# A minibinder against a Burkholderiales PPC domain protein

The target, a PPC domain-containing protein from Burkholderiales: MRHIQHPGPAALHTSVVPVTLTPREVQLRSGVTLLDALHEAMAALNARSGVARLHGGRFFPFAYAMPALSRTPEHAVYFSDRFDAAEPVSFEAATVTFGVRADGRPWLHCHADWRSADGQRHCGHVLPEDAVLIEAPARAELWALHGAAFTVVADDETRFSLFKPLPMDDASTAAPPDQALAVAVRLSPNQDVCSTLEAVCRAHGRSTATLRGGVGSTVGAVFDDGRIVEPFVTETLVRQGRIVADADGQPRAEIDVTMVDYLGGQHQGRLARGQNPVLVTFELVLAFD

The starting binder, 85 residues long: MKNPLDYDDEGYDPIKLRKFQLKKEIMILAIKYGVPIEELLQYLPRADRLSDEEMQQAINFAKKETKNEDAKKKIVSFLKELFGL

Backbone model:
């Protein structure tokens, strides 16, 4: 398994916070930024945080960044200069972690892929205030969190401010009938995505789960079909993922991703278990049945 | 400490950023007032060729509020004239 050295002291833990979820298919309001559309939709579900999966829609103007080598020793990796899309964007897939800044203002972390009119694929880190929704996505699946919020906090290891799930005192004393038992998760650098999530399931006495959301980065990638992404700086989204019980009743992760590397290569596949350490961060929700 | 969720565009071309903000503000306001999106998309990608003064005129016009049925036509006509169409 590959390794990344960040400038700060290694974190040696997975952030895991129990939550309940309210799943909802919504129509996002056009004529506002992606940040504002999702903030309004989450507020309608009485939530300050959640994860989302989007397909379709149209966005213009639209800006994004790609993974990049760091130009300074202050960070191990960085973002490219911004790209302003020349034409309206429609998502093939987008995953979102929605939450709050330290001061309570809304924020989000979104990775997406799309095709331009010439058929070229793009994948990157969406700038939340610089993606204006002009036509609602064909699918906008939200999972609102109750009991916790993804909160932007300083991360000593990476020297970035990153989403971390934190407990909230606003939990209801009565659960809605459709809420599922779940945990909000942030993985730290050098944790293997698959095996760490399997361990979270074991720690909660579970052998199955569904991944909701999934925004992060890995140190390159190794897919279960043997393909290798050698460029080590990536931006990754979970297209779909689950934990299933193997023949021995042990949790086994099956996680399909789309990613872009810092050389502009785009990749899609199932992560090989034990071979895909987190580069900077990875945020998601595990829903236990 | 840098905040990657807030993408730091230090060193990004301030002229390009200002033109992007123009496109953003005009699109948001025009949708609010019911301008057909397909007409906007004929013009706004070309905003990169506008001068700073033309950009400010477009922003000021987009902020101007009118409640009559002709608001849509006025916005489209203004954009056509501004872009030389």
């Amino acid at each position: 398994m590959r390794h990344i050295q960040h400038p700060g002291p290694a974190a040696l833990h997975t952030s895991v916070v129990p939550v309940t979820l309210t799943p909802r298919e919504v129509q996002l309001r056009s004529g506002v930024t992606l940040l504002d559309a999702l903030h309004e939709a989450m507020a309608a579900l009485n939530a300050r945080s959640g994860v989302a999966r989007l397909h379709g829609g149209r966005f213009f103007p639209f800006a994004y960044a790609m993974p990049a080598l760091s130009r300074t020793p202050e960070h191990a990796v960085y973002f490219s200069d911004r790209f302003d899309a020349a034409e309206p964007v429609s998502f093939e897939a987008a995953t979102v972690t929605f939450g709050v800044r330290a001061d309570g203002r809304p924020w989000l972390h979104c990775h997406a892929d799309w095709r331009s009119a010439d058929g070229q694929r793009h994948c990157g880190h969406v700038l939340p205030e610089d993606a204006v929704l002009i036509e609602a996505p064909a699918r906008a699946e939200l999972w609102a969190l109750h009991g916790a919020a993804f909160t932007v906090v300083a991360d000593d290891e990476t020297r970035f401010s990153l989403f971390k799930p934190l407990p909230m005192d606003d939990a209801s004393t009565a659960a809605p009938p459709d809420q599922a038992l779940a945990v909000a998760v942030r993985l730290s650098p050098n944790q293997d995505v698959c095996s760490t999530l399997e361990a979270v399931c074991r720690a909660h006495g579970r052998s199955t789960a569904t991944l909701r959301g999934g925004v992060g980065s890995t140190v390159g990638a190794v897919f279960d079909d043997g393909r290798i992404v050698e460029p080590f700086v990536t931006e990754t989204l979970v297209r779909q993922g689950r934990i299933v019980a193997d023949a021995d009743g042990q949790p086994r992760a099956e996680i399909d991703v789309t990613m872009v590397d810092y050389l502009g290569g785009q990749h899609q596949g199932r992560l090989a278990r034990g071979q895909n350490p987190v580069l900077v961060t990875f945020e998601l929700v595990l829903a236990f049945d | 400490m840098k905040n990657p969720l807030d993408y730091d565009d230090e060193g990004y071309d301030p002229i390009k950023l200002r033109k992007f903000q123009l496109k953003k503000e005009i699109m948001i306001l025009a949708i609010k007032y019911g301008v057909p999106i397909e007409e906007l998309l004929q013009y706004l990608p070309r905003a990169d060729r506008l001068s700073d003064e033309e950009m400010q005129q477009a922003i000021n016009f987009a902020k101007k509020e009118t409640k009559n049925e002709d608001a849509k036509k006025k916005i489209v006509s203004f954009l056509k004239e501004l872009f030389g169409l």

The site had two adjoining parts. The binder's N-terminal loop lay among target Phe79, Trp107 and Phe160, while its first two helices covered a largely hydrophobic patch around target Phe60, Pro61 and Ile134, bordered by Asp84 and Asp130. All structures and binding outcomes here were computed, not measured. Each variant was made from, and compared with, the best design so far, called the reference.

## The helical face and its neighboring loop

Against the starting reference, L5Q, F20H, K24H and L41E were predicted to make a far poorer binder. The variant had no reliable pose. Binder Leu5 had rested on target Trp107, Phe20 on target Pro61 and Phe62, and Leu41 on target Phe60, while binder Lys24 had paired with target Asp130. Putting polar groups into several greasy contacts at once was a plausible cause.

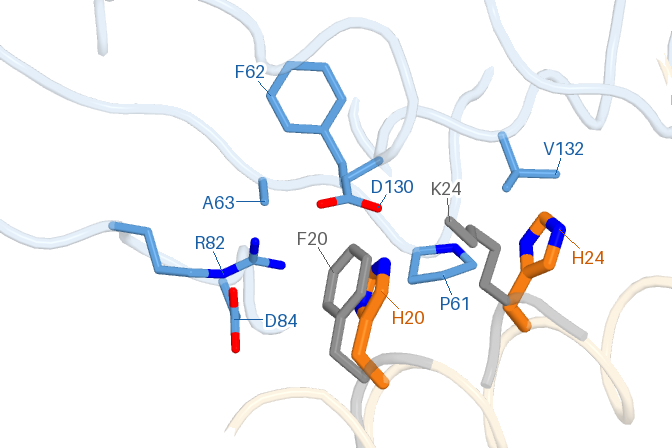
K24H and F20H near target Pro61, Phe62 and Asp130, overlaid on the earlier pose, with old side chains gray, new ones orange and target residues blue. These views use one predicted model apiece and draw its polar contacts as dashes; some don't hold up in repeat predictions, and the text doesn't count them.

The L5N, D8N, Y12K and Q21K variant performed on par with the reference in the model and was not kept. Binder Asn5 only grazed target Leu127, losing leucine's hold around target Trp107, and binder Lys12 gave up tyrosine's contacts with target Arg82 and Asp84. The contacts did not explain why these losses were tolerated.

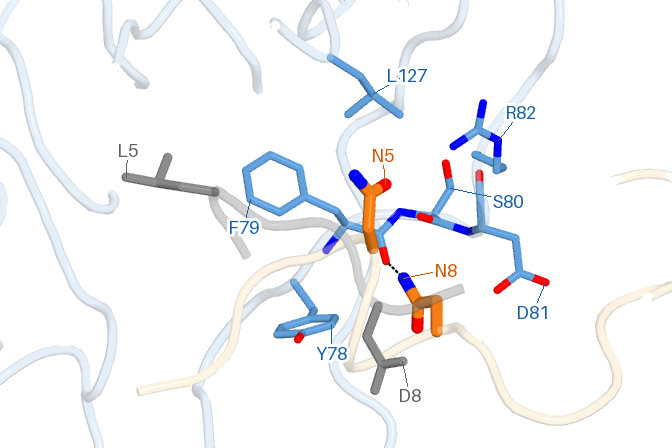
L5N and D8N near target Tyr78, Asp81 and Leu127, with the old binder overlaid on the new pose.

With D6P, F20D, K23R and M27Y, predicted binding was severely impaired. The model could not place this variant with confidence. Proline removed the charge that had paired binder Asp6 with target Arg101, and aspartate replaced the binder's Phe20 ring, which had sat beside target Asp84 and Asp130. Repulsion there may have contributed.

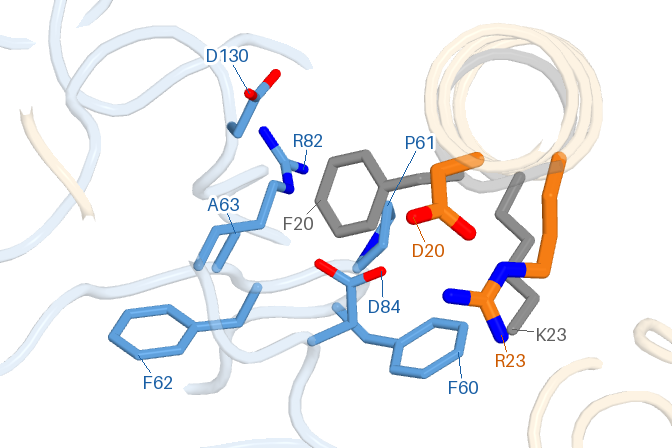
F20D and K23R near target Pro61, Asp84 and Asp130, overlaid on the earlier pose.

Y12L, F20V, L41R and L44S left the modeled hold far looser, again without a dependable pose. Valine is greasy but probably too short to span target Pro61, Phe62 and Ala63 as binder Phe20 had. Binder Arg41 also put a charge where leucine had met target Phe60, Pro88 and Ile134, so no single swap could be blamed.

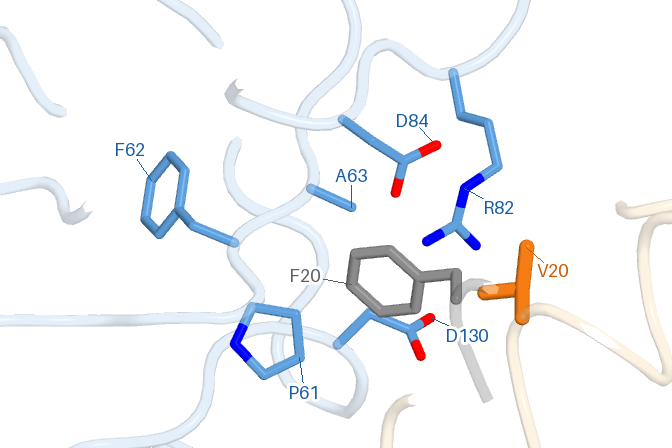
F20V near target Pro61, Phe62 and Ala63.

## The N-terminal loop and the third helix

P4Y, D9N, I15K and P45V were predicted to make a better binder, and this became the reference. Binder Tyr4 kept proline's contacts with target Phe79 and Phe160, reached target Val280 and Thr281, and formed a backbone hydrogen bond with target Ser161, something proline's nitrogen cannot donate. Binder Asn9 hydrogen-bonded to target Arg82, Val45 added target Pro88 to its contact with Phe60, and binder Lys15 made no lasting contact. The credit belonged to the set.

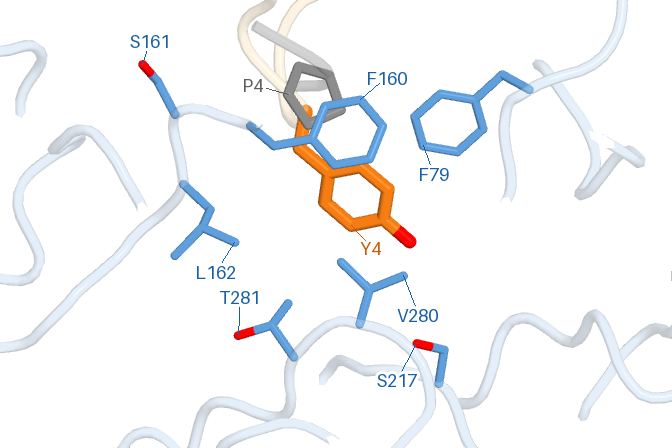
P4Y near target Phe79, Phe160, Ser161, Val280 and Thr281.

The K63E variant performed far better than the reference in the model and was carried forward in its place. Neither lysine nor glutamate at this position in the binder's third helix touched the target steadily. Binder Lys23 regained target Pro61, and binder Gln21 lost a hydrogen bond to target Asp130, which hardly explained so large a gain. An effect on the binder's own fold or overall charge was possible.

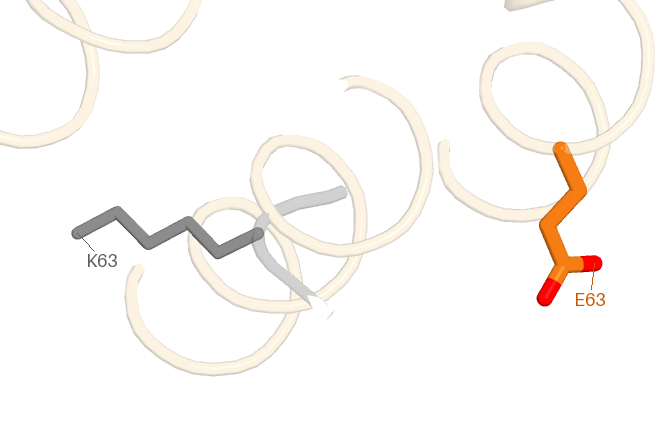
K63E, with the old binder overlaid on the new pose and no target residue near enough to draw.

## The second helix and the loop's aromatic contacts

Predicted binding was impaired by Y4V, Y12E, E38R and L41A. Binder Val4 lost all of tyrosine's steady contacts, and Ala41 only brushed target Phe60. Binder Glu12 sat near the like charge of target Asp81. Binder Arg38 traded the salt bridge with target Arg58 for one with Glu135, which apparently did not offset the losses.

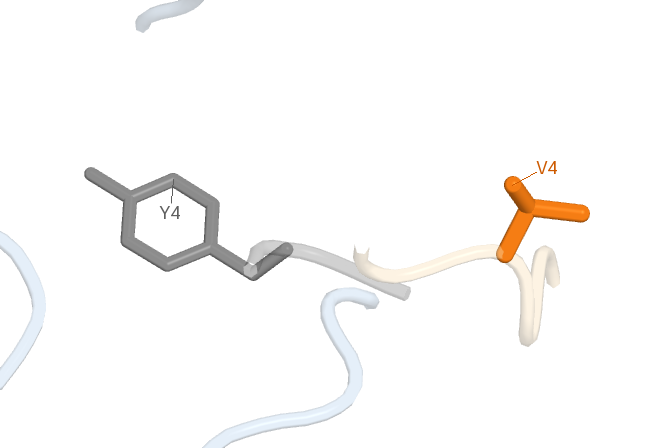
Y4V, with the old binder overlaid on the new pose and no target residue near enough to draw.

K16A, I28V, E38D and L41F left the computed hold looser than the reference's. Much survived: binder Val28 still met target Val132, Asp38 still paired with target Arg58, and binder position 16 remained marginal. Binder Phe41 kept target Phe60 and Pro88 but lost Ile134, hinting that leucine's branched shape fitted better than a flat ring.

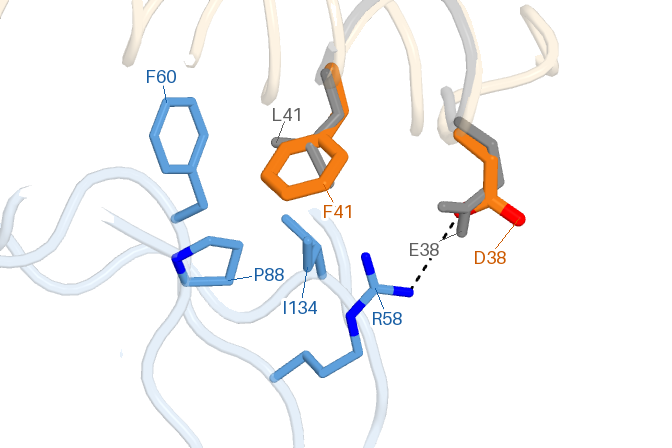
L41F and E38D near target Arg58, Phe60, Pro88 and Ile134.

K2W, Y7R, N9W and L44K were predicted to give a far poorer binder. Binder Trp2 retained only target Phe160, and the backbone bonds from binder positions 2 and 4 to target Ser161 disappeared. Binder Arg7 left target Asp81, Arg82 and Leu127, where Trp9 now lay, and binder Lys44 lost target Phe60. The loop seemed to have shifted out of register.

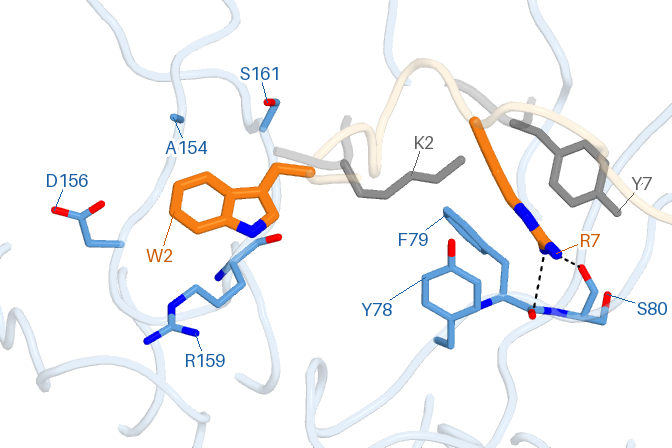
K2W and Y7R near target Tyr78, Phe79 and Ser161.

The Y4P, V45P, E63K and S77E variant performed far worse than the reference in the model. Binder Pro4 touched only target Leu162, without the bond to Ser161, and binder Pro45 lost target Pro88. Binder positions 63 and 77 stayed off the target. Undoing K63E could have accounted for much of the drop, so the prolines' share was uncertain.

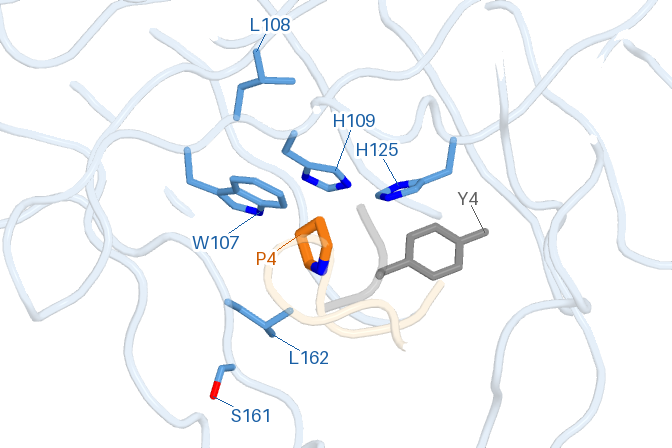
Y4P near target Trp107, Ser161 and Leu162, with the old binder overlaid on the new pose.

## The first helix and the edges of the site

With N9D, L17F, F20L and K23I, predicted binding was badly impaired. Binder Leu20 touched only target Asp84, abandoning Pro61, Phe62, Ala63 and Asp130, which suggested that hydrophobicity alone could not replace the ring. Binder Ile23 also lost target Pro61, Asp9 lost the bond to target Arg82, and binder Phe17 stayed peripheral.

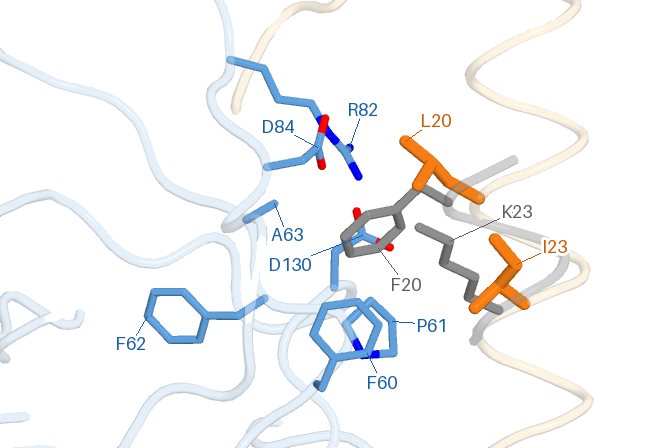
F20L and K23I near target Phe60, Pro61 and Asp84.

D6E left the modeled hold about as it was, and the reference stood. The binder's longer acid kept both the salt bridge with target Arg101 and the contact with target Trp107, so the extra methylene seemed easily accommodated.

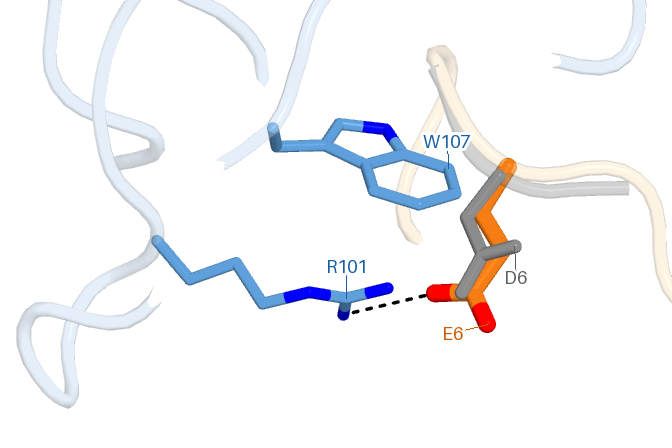
D6E near target Arg101 and Trp107.

N3D, D8N, M27A and E63K were predicted to leave a much poorer binder. Binder Ala27 only skimmed target Phe60 and Ile134, against which methionine had nestled, and binder Leu5 lost its backbone bond to target Trp107. Binder positions 3 and 8 made glancing contacts at most. The return of binder Lys63 kept the cost of M27A from being read separately.

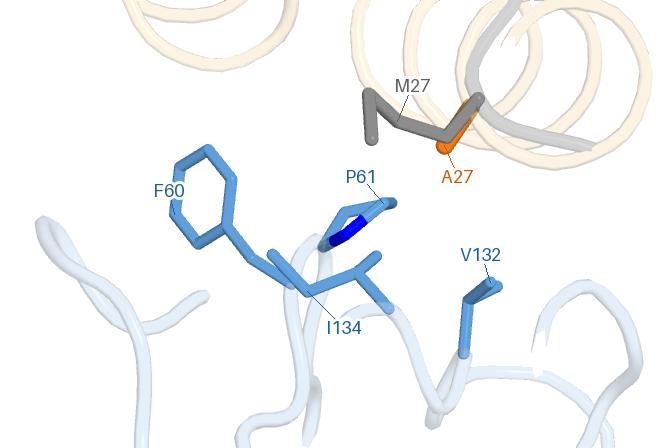
M27A near target Phe60, Pro61, Val132 and Ile134.

The K2I variant performed on par with the reference in the model and was set aside. Binder Ile2 lost target Phe79 but kept Tyr78, Phe160 and the backbone bond to Ser161. Lysine's charge therefore looked dispensable here.

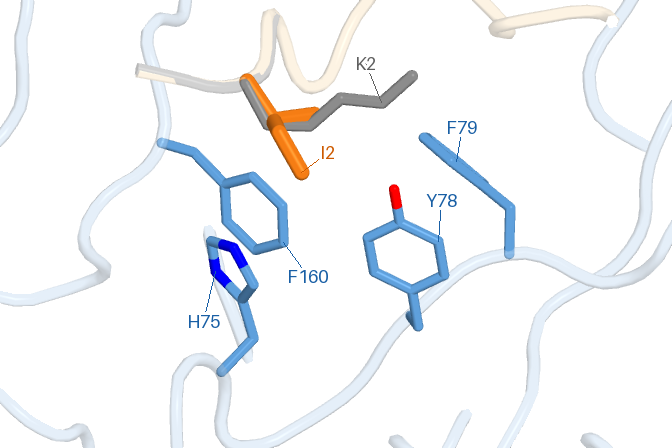
K2I near target Tyr78, Phe79 and Phe160.

Predicted binding was essentially unchanged by I31M, which was not retained. Binder Met31 added target Ser30 to the contacts with Gly31 and Ile134, while binder Met27 moved from target Ile134 to Pro61. The longer chain appeared to redistribute the packing without improving it.

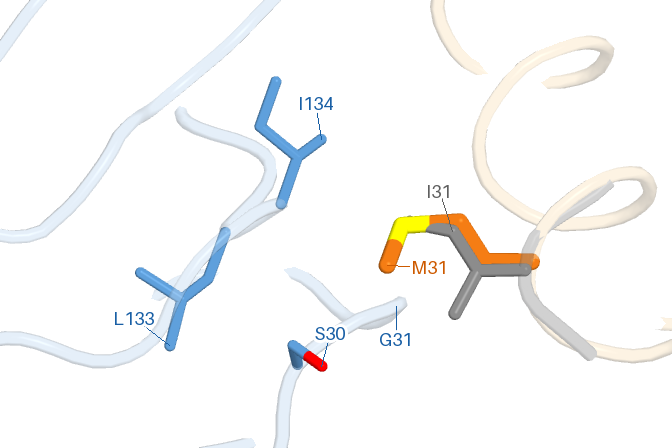
I31M near target Ser30, Gly31 and Ile134.

L5M, F20R, K24H and L44I left the computed hold far looser. Binder Met5 reached additional target residues, Val152 and Leu162, but lost the backbone bond to Trp107, and binder Ile44 stayed on target Phe60. Binder Arg20 formed salt bridges with target Asp84 and Asp130, yet lost Phe62 and approached the like-charged Arg82. Binder His24 lost lysine's bonds to target Asp130 and the Glu129 backbone. The new charge pairs did not rescue the set.

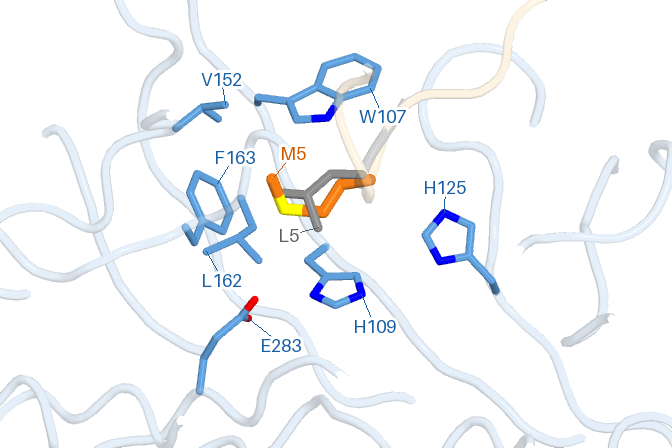
L5M near target Trp107, His109, Val152 and Phe163.

D6M was predicted to leave the binder about as good as the reference, which stayed in place. Binder Met6 still leaned on target Trp107 but could not pair with Arg101, suggesting that this salt bridge contributed little.

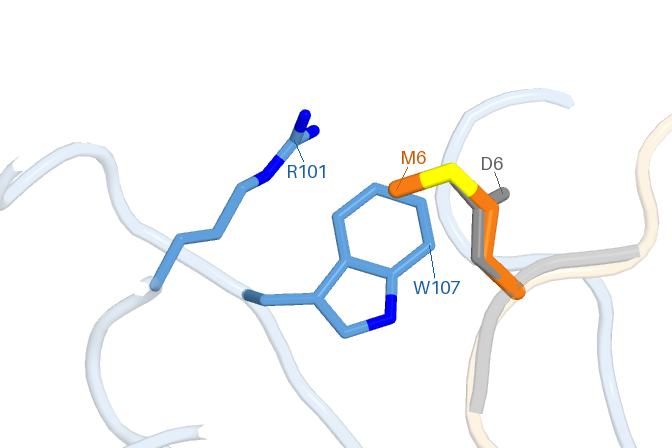
D6M near target Arg101 and Trp107.

## What the target wants

The best design carried P4Y, D9N, I15K, P45V and K63E, and was predicted to bind far better than the start, with a confidently modeled interface.

Its sequence: MKNYLDYDNEGYDPKKLRKFQLKKEIMILAIKYGVPIEELLQYLVRADRLSDEEMQQAINFAEKETKNEDAKKKIVSFLKELFGL

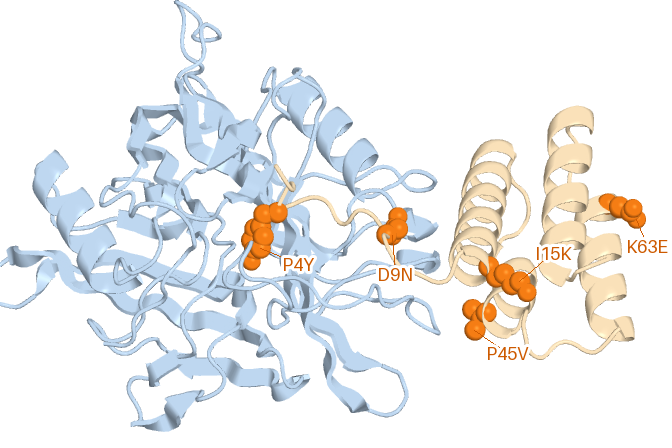
The whole final complex, with the target pale blue, the binder pale orange and the side chains that differ from the start as orange spheres.

On the helical face, the predictions favored binder Phe20 over target Pro61 and Phe62, with Met27 and Leu41 against target Phe60 and Ile134, and Lys24 paired with target Asp130. Every variant that replaced binder Phe20 or Leu41 fared worse, though each carried other swaps too. Small or charged replacements looked especially risky.

In the loop, the predictions favored binder Tyr4 against target Phe79 and Phe160, backbone pairing with target Ser161, and binder Tyr7 and Asn9 beside target Arg82, again on evidence from combined swaps. Binder positions 2, 6 and 31 accepted the single swaps tried, and the loss of binder Leu5 and Tyr12 was tolerated once.

The only gain traced to a single swap lay outside the interface: at binder position 63, the predictions strongly favored glutamate over lysine.